The target is a bacterial orphan protein, or possibly one domain of it.

Target sequence: MNPEQSFAQNRLLQLAEQLLKETSITGDLVFFADEDEGGISGATWRFEDEDHTLLKDSGFKFMLMELLDSLILRRASEESTDALNGVIHLEKSSPSIQWMTVDEAEKKVDQTDSR

The site combines a β-strand with neighboring helices and a loop. The binder is a 119-residue nanobody, and numbering runs sequentially along each chain, without an antibody scheme.

Starting nanobody: QVQLQESGGGLVQAGGSLRLSCAASGFTVGSPFMGWYRQAPGKEREFVAWIDERGYIKYADSVKGRFTISRDNAKNTVYLQMNSLKPEDTAVYYCARIEEVETSLWYYWGQGTQVTVSS

Predicted complex (target, then binder):
């Protein structure tokens, strides 16, 4: 794992430990970078309905979007890459991140029901 | 689509005050999150303050007690009252809005307004 990947992963782990402690949420979100402004453009959250409420009430939805904005801008400034989009997966509230191009991320959204 | 226009920035002496405004135009969906970020030269954009759809407010530690966020829903406008300004508050201040549509969150950014605090 390169230093940039470790940085993003560590920040995600810290955020989840802070806001999702004592929870067991599984699901993912697909996030997109803004082509013009940079940073985060949006994300599609693929979770159970009751988990959406918990993710909002804990502040995780808000703070993760803020963190992603920062991570995308940092990655764009420090790496020569077009993989500024991606997936964040929660497995029993433990986060992991996989960076992708916009085309790859769009395919993930189009494959909404991966059992 | 939603567009955000900041105003109220400028040059102010340390210890002074400024009030930023961010007017949202276009169509709103639900009760979105709105807030303020800032970016100083050579630094990453950082969180300043948010107000969520329920009226809950969060501040960055560096501004707590000095800055106050508020919202006027009738005008689709959020405000940032900045008191006791310090040179380290110098930055471009961006308004941000998150709209939630079903399972998707969409971020909208303003163009930014410059705040410069001289010593």

At the outset, the binder's CDR3 loop makes backbone hydrogen bonds with target Ser41, Ala43 and Trp45, while binder side chains meet the helical residues Lys61, Phe62 and Met65. All structures and changes in binding here are computed, not measured. Each variant mutates the working design, the best nanobody so far, and is compared with it.

## Variant 1: T103S and S104L

The predicted verdict on T103S with S104L is an impaired binder. In the working design, Thr103 pairs its backbone with target Trp45 and rests against target His52, while Ser104 hydrogen-bonds to target Thr44. Serine lacks threonine's methyl group and leucine has no hydroxyl, so either loss could matter, but the variant cannot be placed reliably.

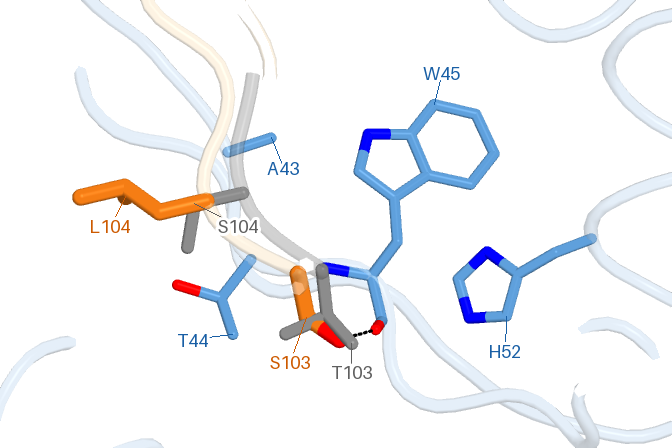
T103S and S104L beside target Ala43, Thr44, Trp45 and His52, with old side chains gray, new ones orange and target residues blue. The close-ups each come from a single predicted structure, whose polar contacts are dashed; the text counts only contacts that most of the models share.

## Variant 2: W106Y

Of the working design and the W106Y variant, the better predicted binder is the working design. Binder Trp106 lies over target Gly42, where the absence of a side chain leaves room for a broad ring. Tyrosine may cover that surface less well, though its pose is uncertain.

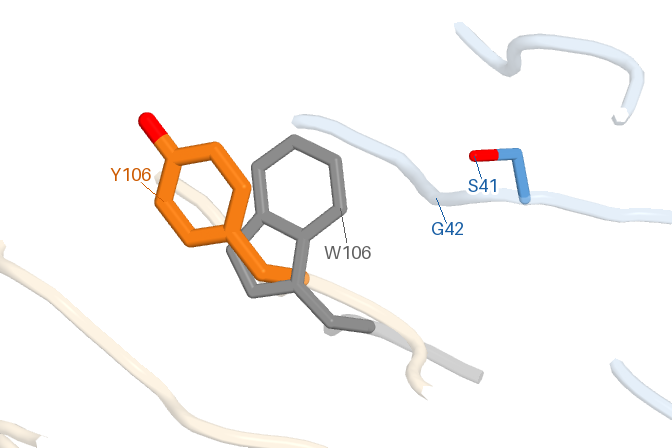
W106Y beside target Ser41 and Gly42.

## Variant 3: W106F

The W106F change is predicted to hurt binding. No dependable structure shows what becomes of the contact with target Gly42. Since phenylalanine and tyrosine both fall short, an aromatic ring alone seems insufficient here.

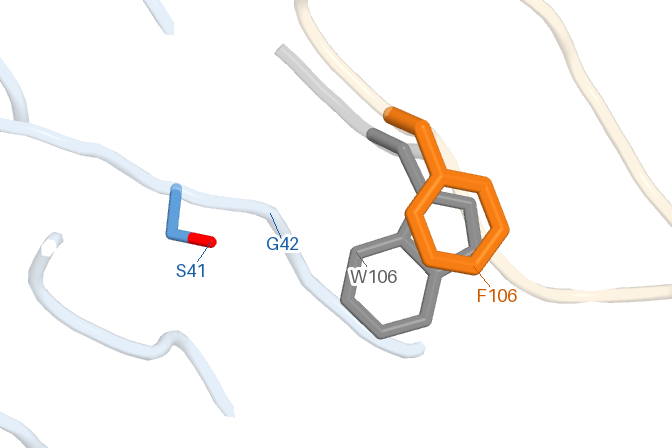
W106F with target Ser41 and Gly42.

## Variant 4: S104A and W106S

With S104A and W106S, modelled engagement with the target likely fades. The binder gives up both the hydroxyl that bonds to target Thr44 and the ring over target Gly42. The new arrangement is unresolved, and the two costs cannot be separated.

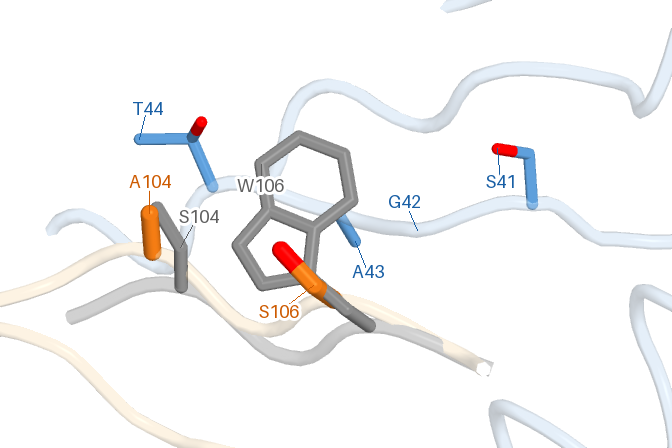
S104A and W106S along target Ser41, Gly42, Ala43 and Thr44.

## Variant 5: K58V and Y107W

K58V with Y107W has essentially no predicted effect on binding. Binder Lys58, in CDR2, only grazes the target, and valine makes no lasting contact. In CDR3, Trp107 keeps tyrosine's packing against target Ile40 and Met65 and its backbone bond to target Ser41. This hydrophobic patch appears to accept either ring, but neither mutation is kept.

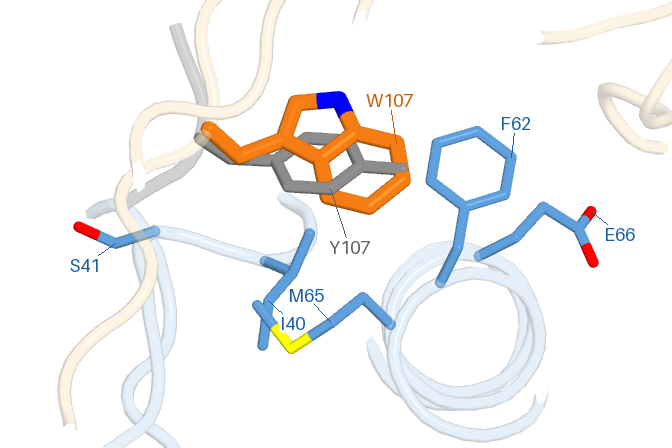
Y107W among target Ile40, Ser41, Phe62, Met65 and Glu66.

## Variant 6: V29I

For V29I, the computed verdict is a poorer binder. Val29, in CDR1, has no stable contact with the target, and the variant has no trustworthy pose. The contacts do not explain this result.

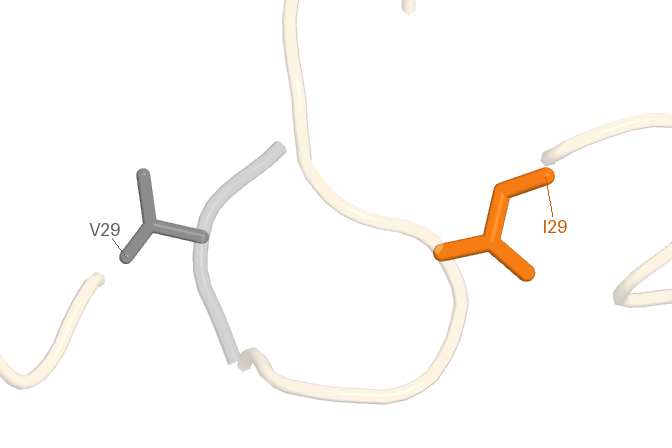
V29I laid onto the working design's pose, with no target residue close enough to draw.

## Variant 7: I98L and S104M

Between the working design and the variant with I98L and S104M, the prediction favors neither. Binder Leu98 touches target Phe62 as isoleucine does, and binder Met104 replaces the hydrogen bond to target Thr44 with packing. Elsewhere, binder Phe33 loses contact with target Lys56. The hydrogen bond thus seems replaceable in this combination, and the working design stays.

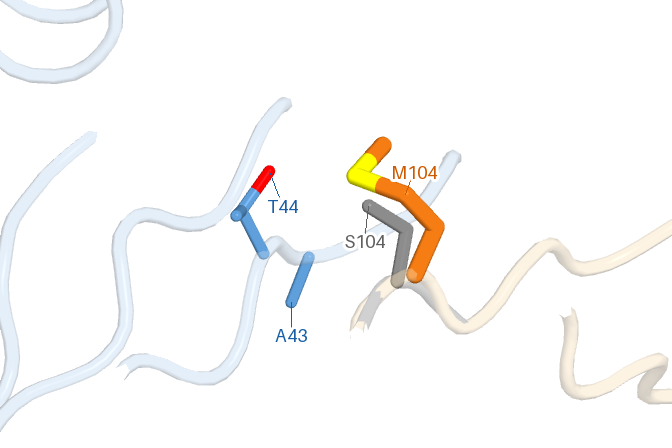
S104M beside target Ala43 and Thr44.

## Variant 8: T103G and L105I

The combined T103G and L105I change is about neutral for predicted binding. Binder Gly103 trades threonine's contacts with target Trp45 and His52 for a backbone hydrogen bond to target Lys61. Binder Ile105 retains leucine's backbone bond to target Ala43 and its packing against target Lys61 and Met65, but not against Trp45. The salt bridge from binder Arg54 to target Asp57 also goes. The pair is not adopted.

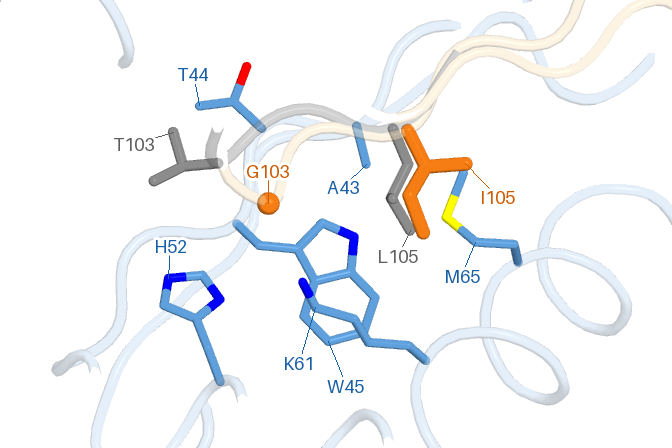
T103G and L105I with target Ala43, Thr44, Trp45, His52, Lys61 and Met65.

## Variant 9: L105Y and W106L

Engagement is expected to weaken with L105Y and W106L. Tyrosine may crowd the space that binder Leu105 fills among target Trp45, Lys61 and Met65, while leucine offers no flat ring to target Gly42. Without a reliable pose, both explanations remain tentative.

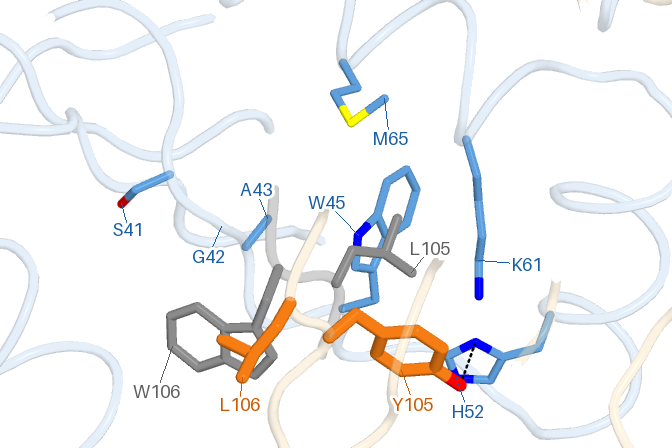
L105Y and W106L with target Ser41, Gly42, Ala43, Trp45, His52, Lys61 and Met65.

## Variant 10: L105I

L105I alone is strongly favorable for predicted binding. Like leucine, Ile105 bonds to the backbone of target Ala43 and nestles among target Trp45, Lys61 and Met65. Its neighbor Trp106 now reaches target Phe32, although the salt bridges from binder Glu53 and Arg54 to target Lys56 and Asp57 are lost.

Isoleucine branches at its β-carbon and favors extended backbones, so it may steady the strand pairing. By comparison, T103G appears to cancel this benefit in variant 8. L105I enters the working design.

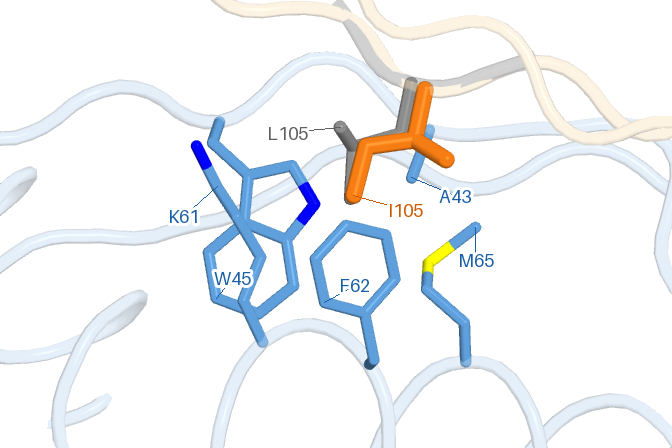
L105I among target Ala43, Trp45, Lys61, Phe62 and Met65.

## Variant 11: F33L and S104P

The predicted verdict on F33L with S104P is a severely impaired binder. Phe33, in CDR1, has no persistent target contact in the current working design, whereas binder Ser104 bonds to target Thr44. Proline removes that hydroxyl and could distort the paired strand, but the pose is uncertain and neither mutation is isolated here.

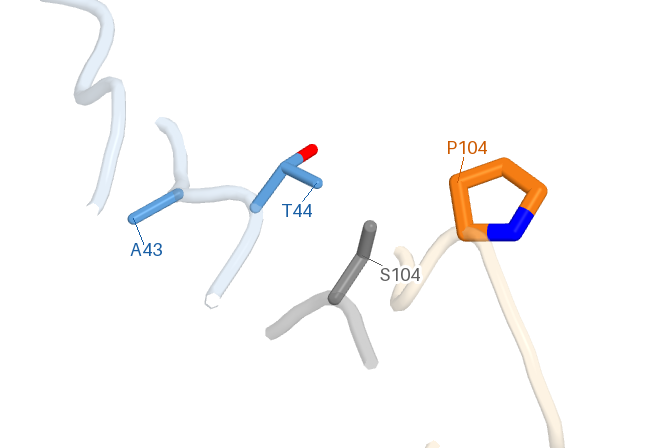
S104P laid onto the working design's pose, beside target Ala43 and Thr44.

## Variant 12: P32A and Y56D

Of the working design and the variant with P32A and Y56D, the better predicted binder is the variant. Neither position 32 in CDR1 nor position 56 in CDR2 holds a steady contact before or after, and binder Glu100 loses its salt bridge to target Lys61. The contacts do not account for the gain, which might reflect loop shape. Both mutations are carried forward.

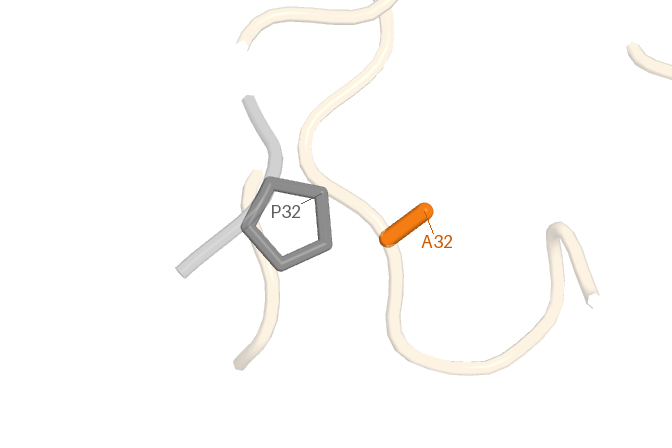
P32A, with no target residue near enough to draw.

## Variant 13: S104I

The S104I change hurts computed binding. Packing replaces the hydrogen bond to target Thr44, and binder Trp106 loses contact with target Ser41, although binder Glu100 regains its bridge to target Lys61. Since methionine is tolerated in variant 7, the lost bond may not be the whole cause. Isoleucine's branched shape may also disturb the nearby tryptophan.

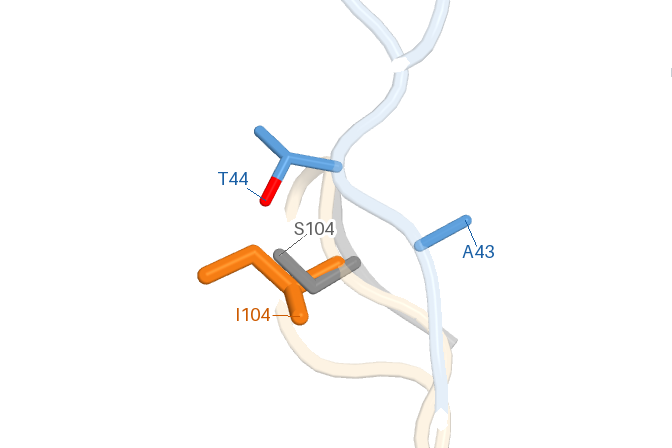
S104I beside target Ala43 and Thr44.

## Variant 14: W106T

The W106T variant's modelled engagement likely fades. Binder Trp106 spans target Phe32, Ser41 and Gly42, whereas threonine only brushes the last two. Binder Glu100 again pairs with target Lys61, but this apparently cannot make up for the lost surface.

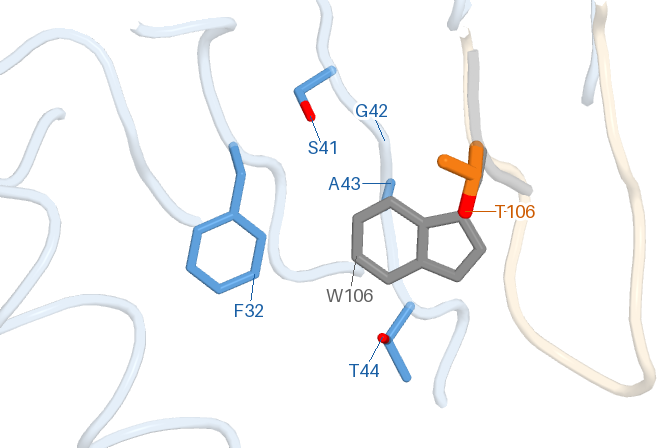
W106T with target Phe32, Ser41, Gly42, Ala43 and Thr44.

## Variant 15: S104G and Y107R

S104G with Y107R is strongly unfavorable for predicted binding. Glycine removes the hydroxyl facing target Thr44 and may loosen the strand, while arginine brings a charge where tyrosine meets the target's nonpolar Ile40 and Met65. Either could be costly, and no reliable pose emerges.

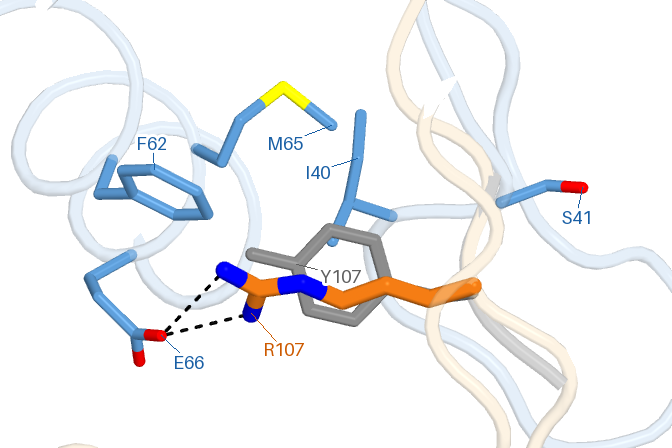
Y107R among target Ile40, Ser41, Phe62, Met65 and Glu66.

## Variant 16: S104P

For S104P alone, the computed verdict is a much poorer binder. Its placement is uncertain, but proline has no hydroxyl for target Thr44 and restricts the backbone between binder residues 103 and 105, both paired with the target strand. This mutation could by itself explain variant 11.

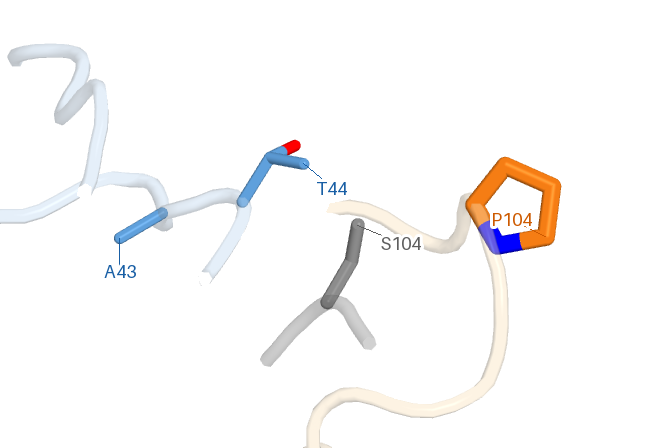
S104P overlaid on the working design's pose, with target Ala43 and Thr44.

## Variant 17: I98L

Between the working design and the I98L variant, the prediction favors the working design. Ile98, in CDR3, now only skims target Phe62. Leucine makes fuller contact, and the bridge from binder Glu100 to target Lys61 returns. These added contacts leave the decline unexplained.

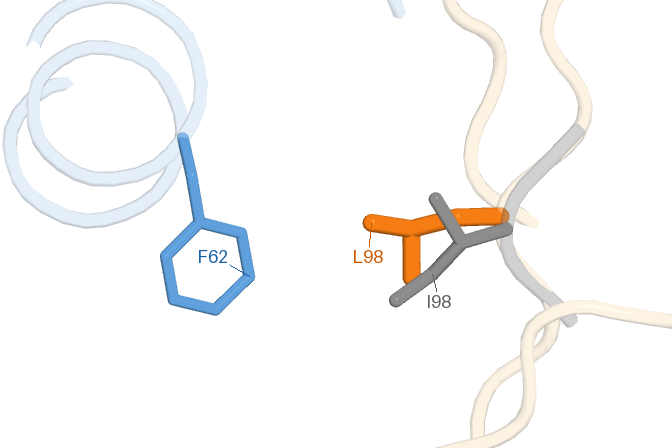
I98L beside target Phe62.

## Variant 18: W50R and Y107T

Together, W50R and Y107T are predicted to hurt binding badly. Arg50, in CDR2, still lies against target Phe62. Binder Thr107 keeps the backbone bond to target Ser41 but no longer reaches target Ile40 and Met65. New contacts from binder Trp109 to target Glu37 and Asp69, and from binder Glu100 to target Lys61, do not compensate. Lost hydrophobic packing is a plausible cause, though the charge at position 50 may contribute.

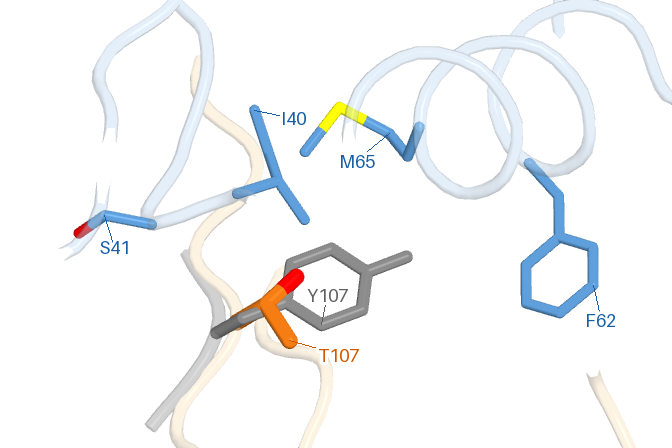
Y107T with target Ile40, Ser41, Phe62 and Met65.

## Variant 19: I105W

With I105W, engagement is expected to weaken. The backbone bond to target Ala43 survives, as does packing against target Lys61 and Met65, but the side chain exchanges target Trp45 for Phe62. The bulky ring probably fits between strand and helix less well than isoleucine.

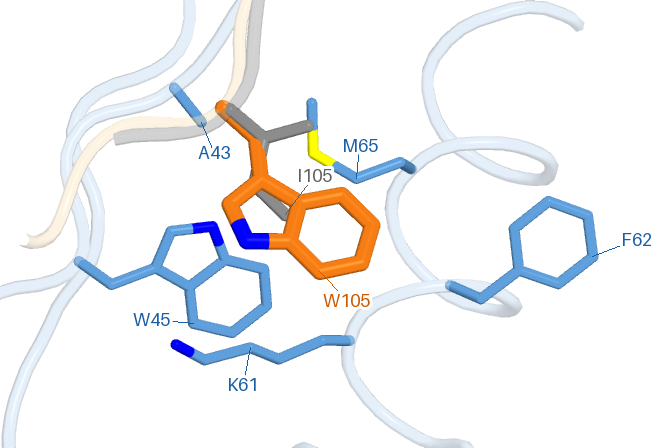
I105W among target Ala43, Trp45, Lys61, Phe62 and Met65.

## What the target wants

The best design is variant 12, which carries P32A, Y56D and L105I and is predicted to bind far better than the start, with a confidently modelled interface.

Final nanobody: QVQLQESGGGLVQAGGSLRLSCAASGFTVGSAFMGWYRQAPGKEREFVAWIDERGDIKYADSVKGRFTISRDNAKNTVYLQMNSLKPEDTAVYYCARIEEVETSIWYYWGQGTQVTVSS

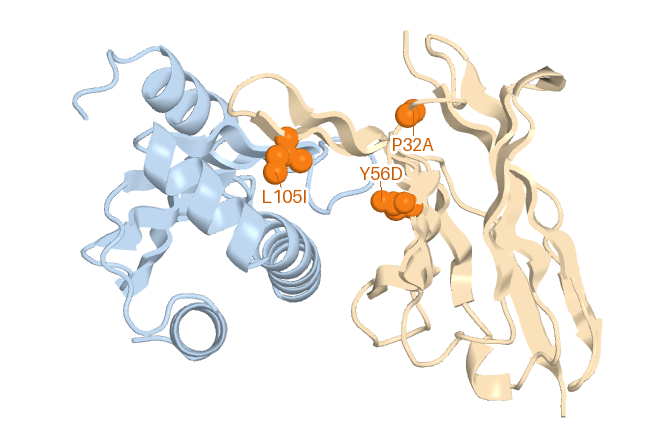
The final complex, with the target pale blue, the binder pale orange and side chains that differ from the start as orange spheres.

The predictions favor a CDR3 that pairs with the target strand, with the backbones of binder residues 103, 105 and 107 bonded to target Trp45, Ala43 and Ser41. Along this stretch they favor threonine at 103 against target His52, serine at 104 for target Thr44, and compact, β-branched isoleucine at 105. Position 106 does best with tryptophan across target Phe32, Ser41 and Gly42, and position 107 appears to need a large aromatic for target Ile40 and Met65.

Around this core, binder Phe33 and Trp50 cover target Phe62, and binder Glu44, Arg45 and Glu100 form salt bridges with target Arg11, Asp69 and Lys56, respectively. Binder Ala32 and Asp56 are favored as a pair, despite making no steady contact.

The predictions argue most strongly against proline at binder position 104 and against the combinations that remove the ring at 107. They also disfavor isoleucine at 29 or 104, leucine alone at 98, bulky rings at 105 and smaller residues at 106. An extra salt bridge to target Lys61 does not rescue predicted binding in variants that lose packing along the strand.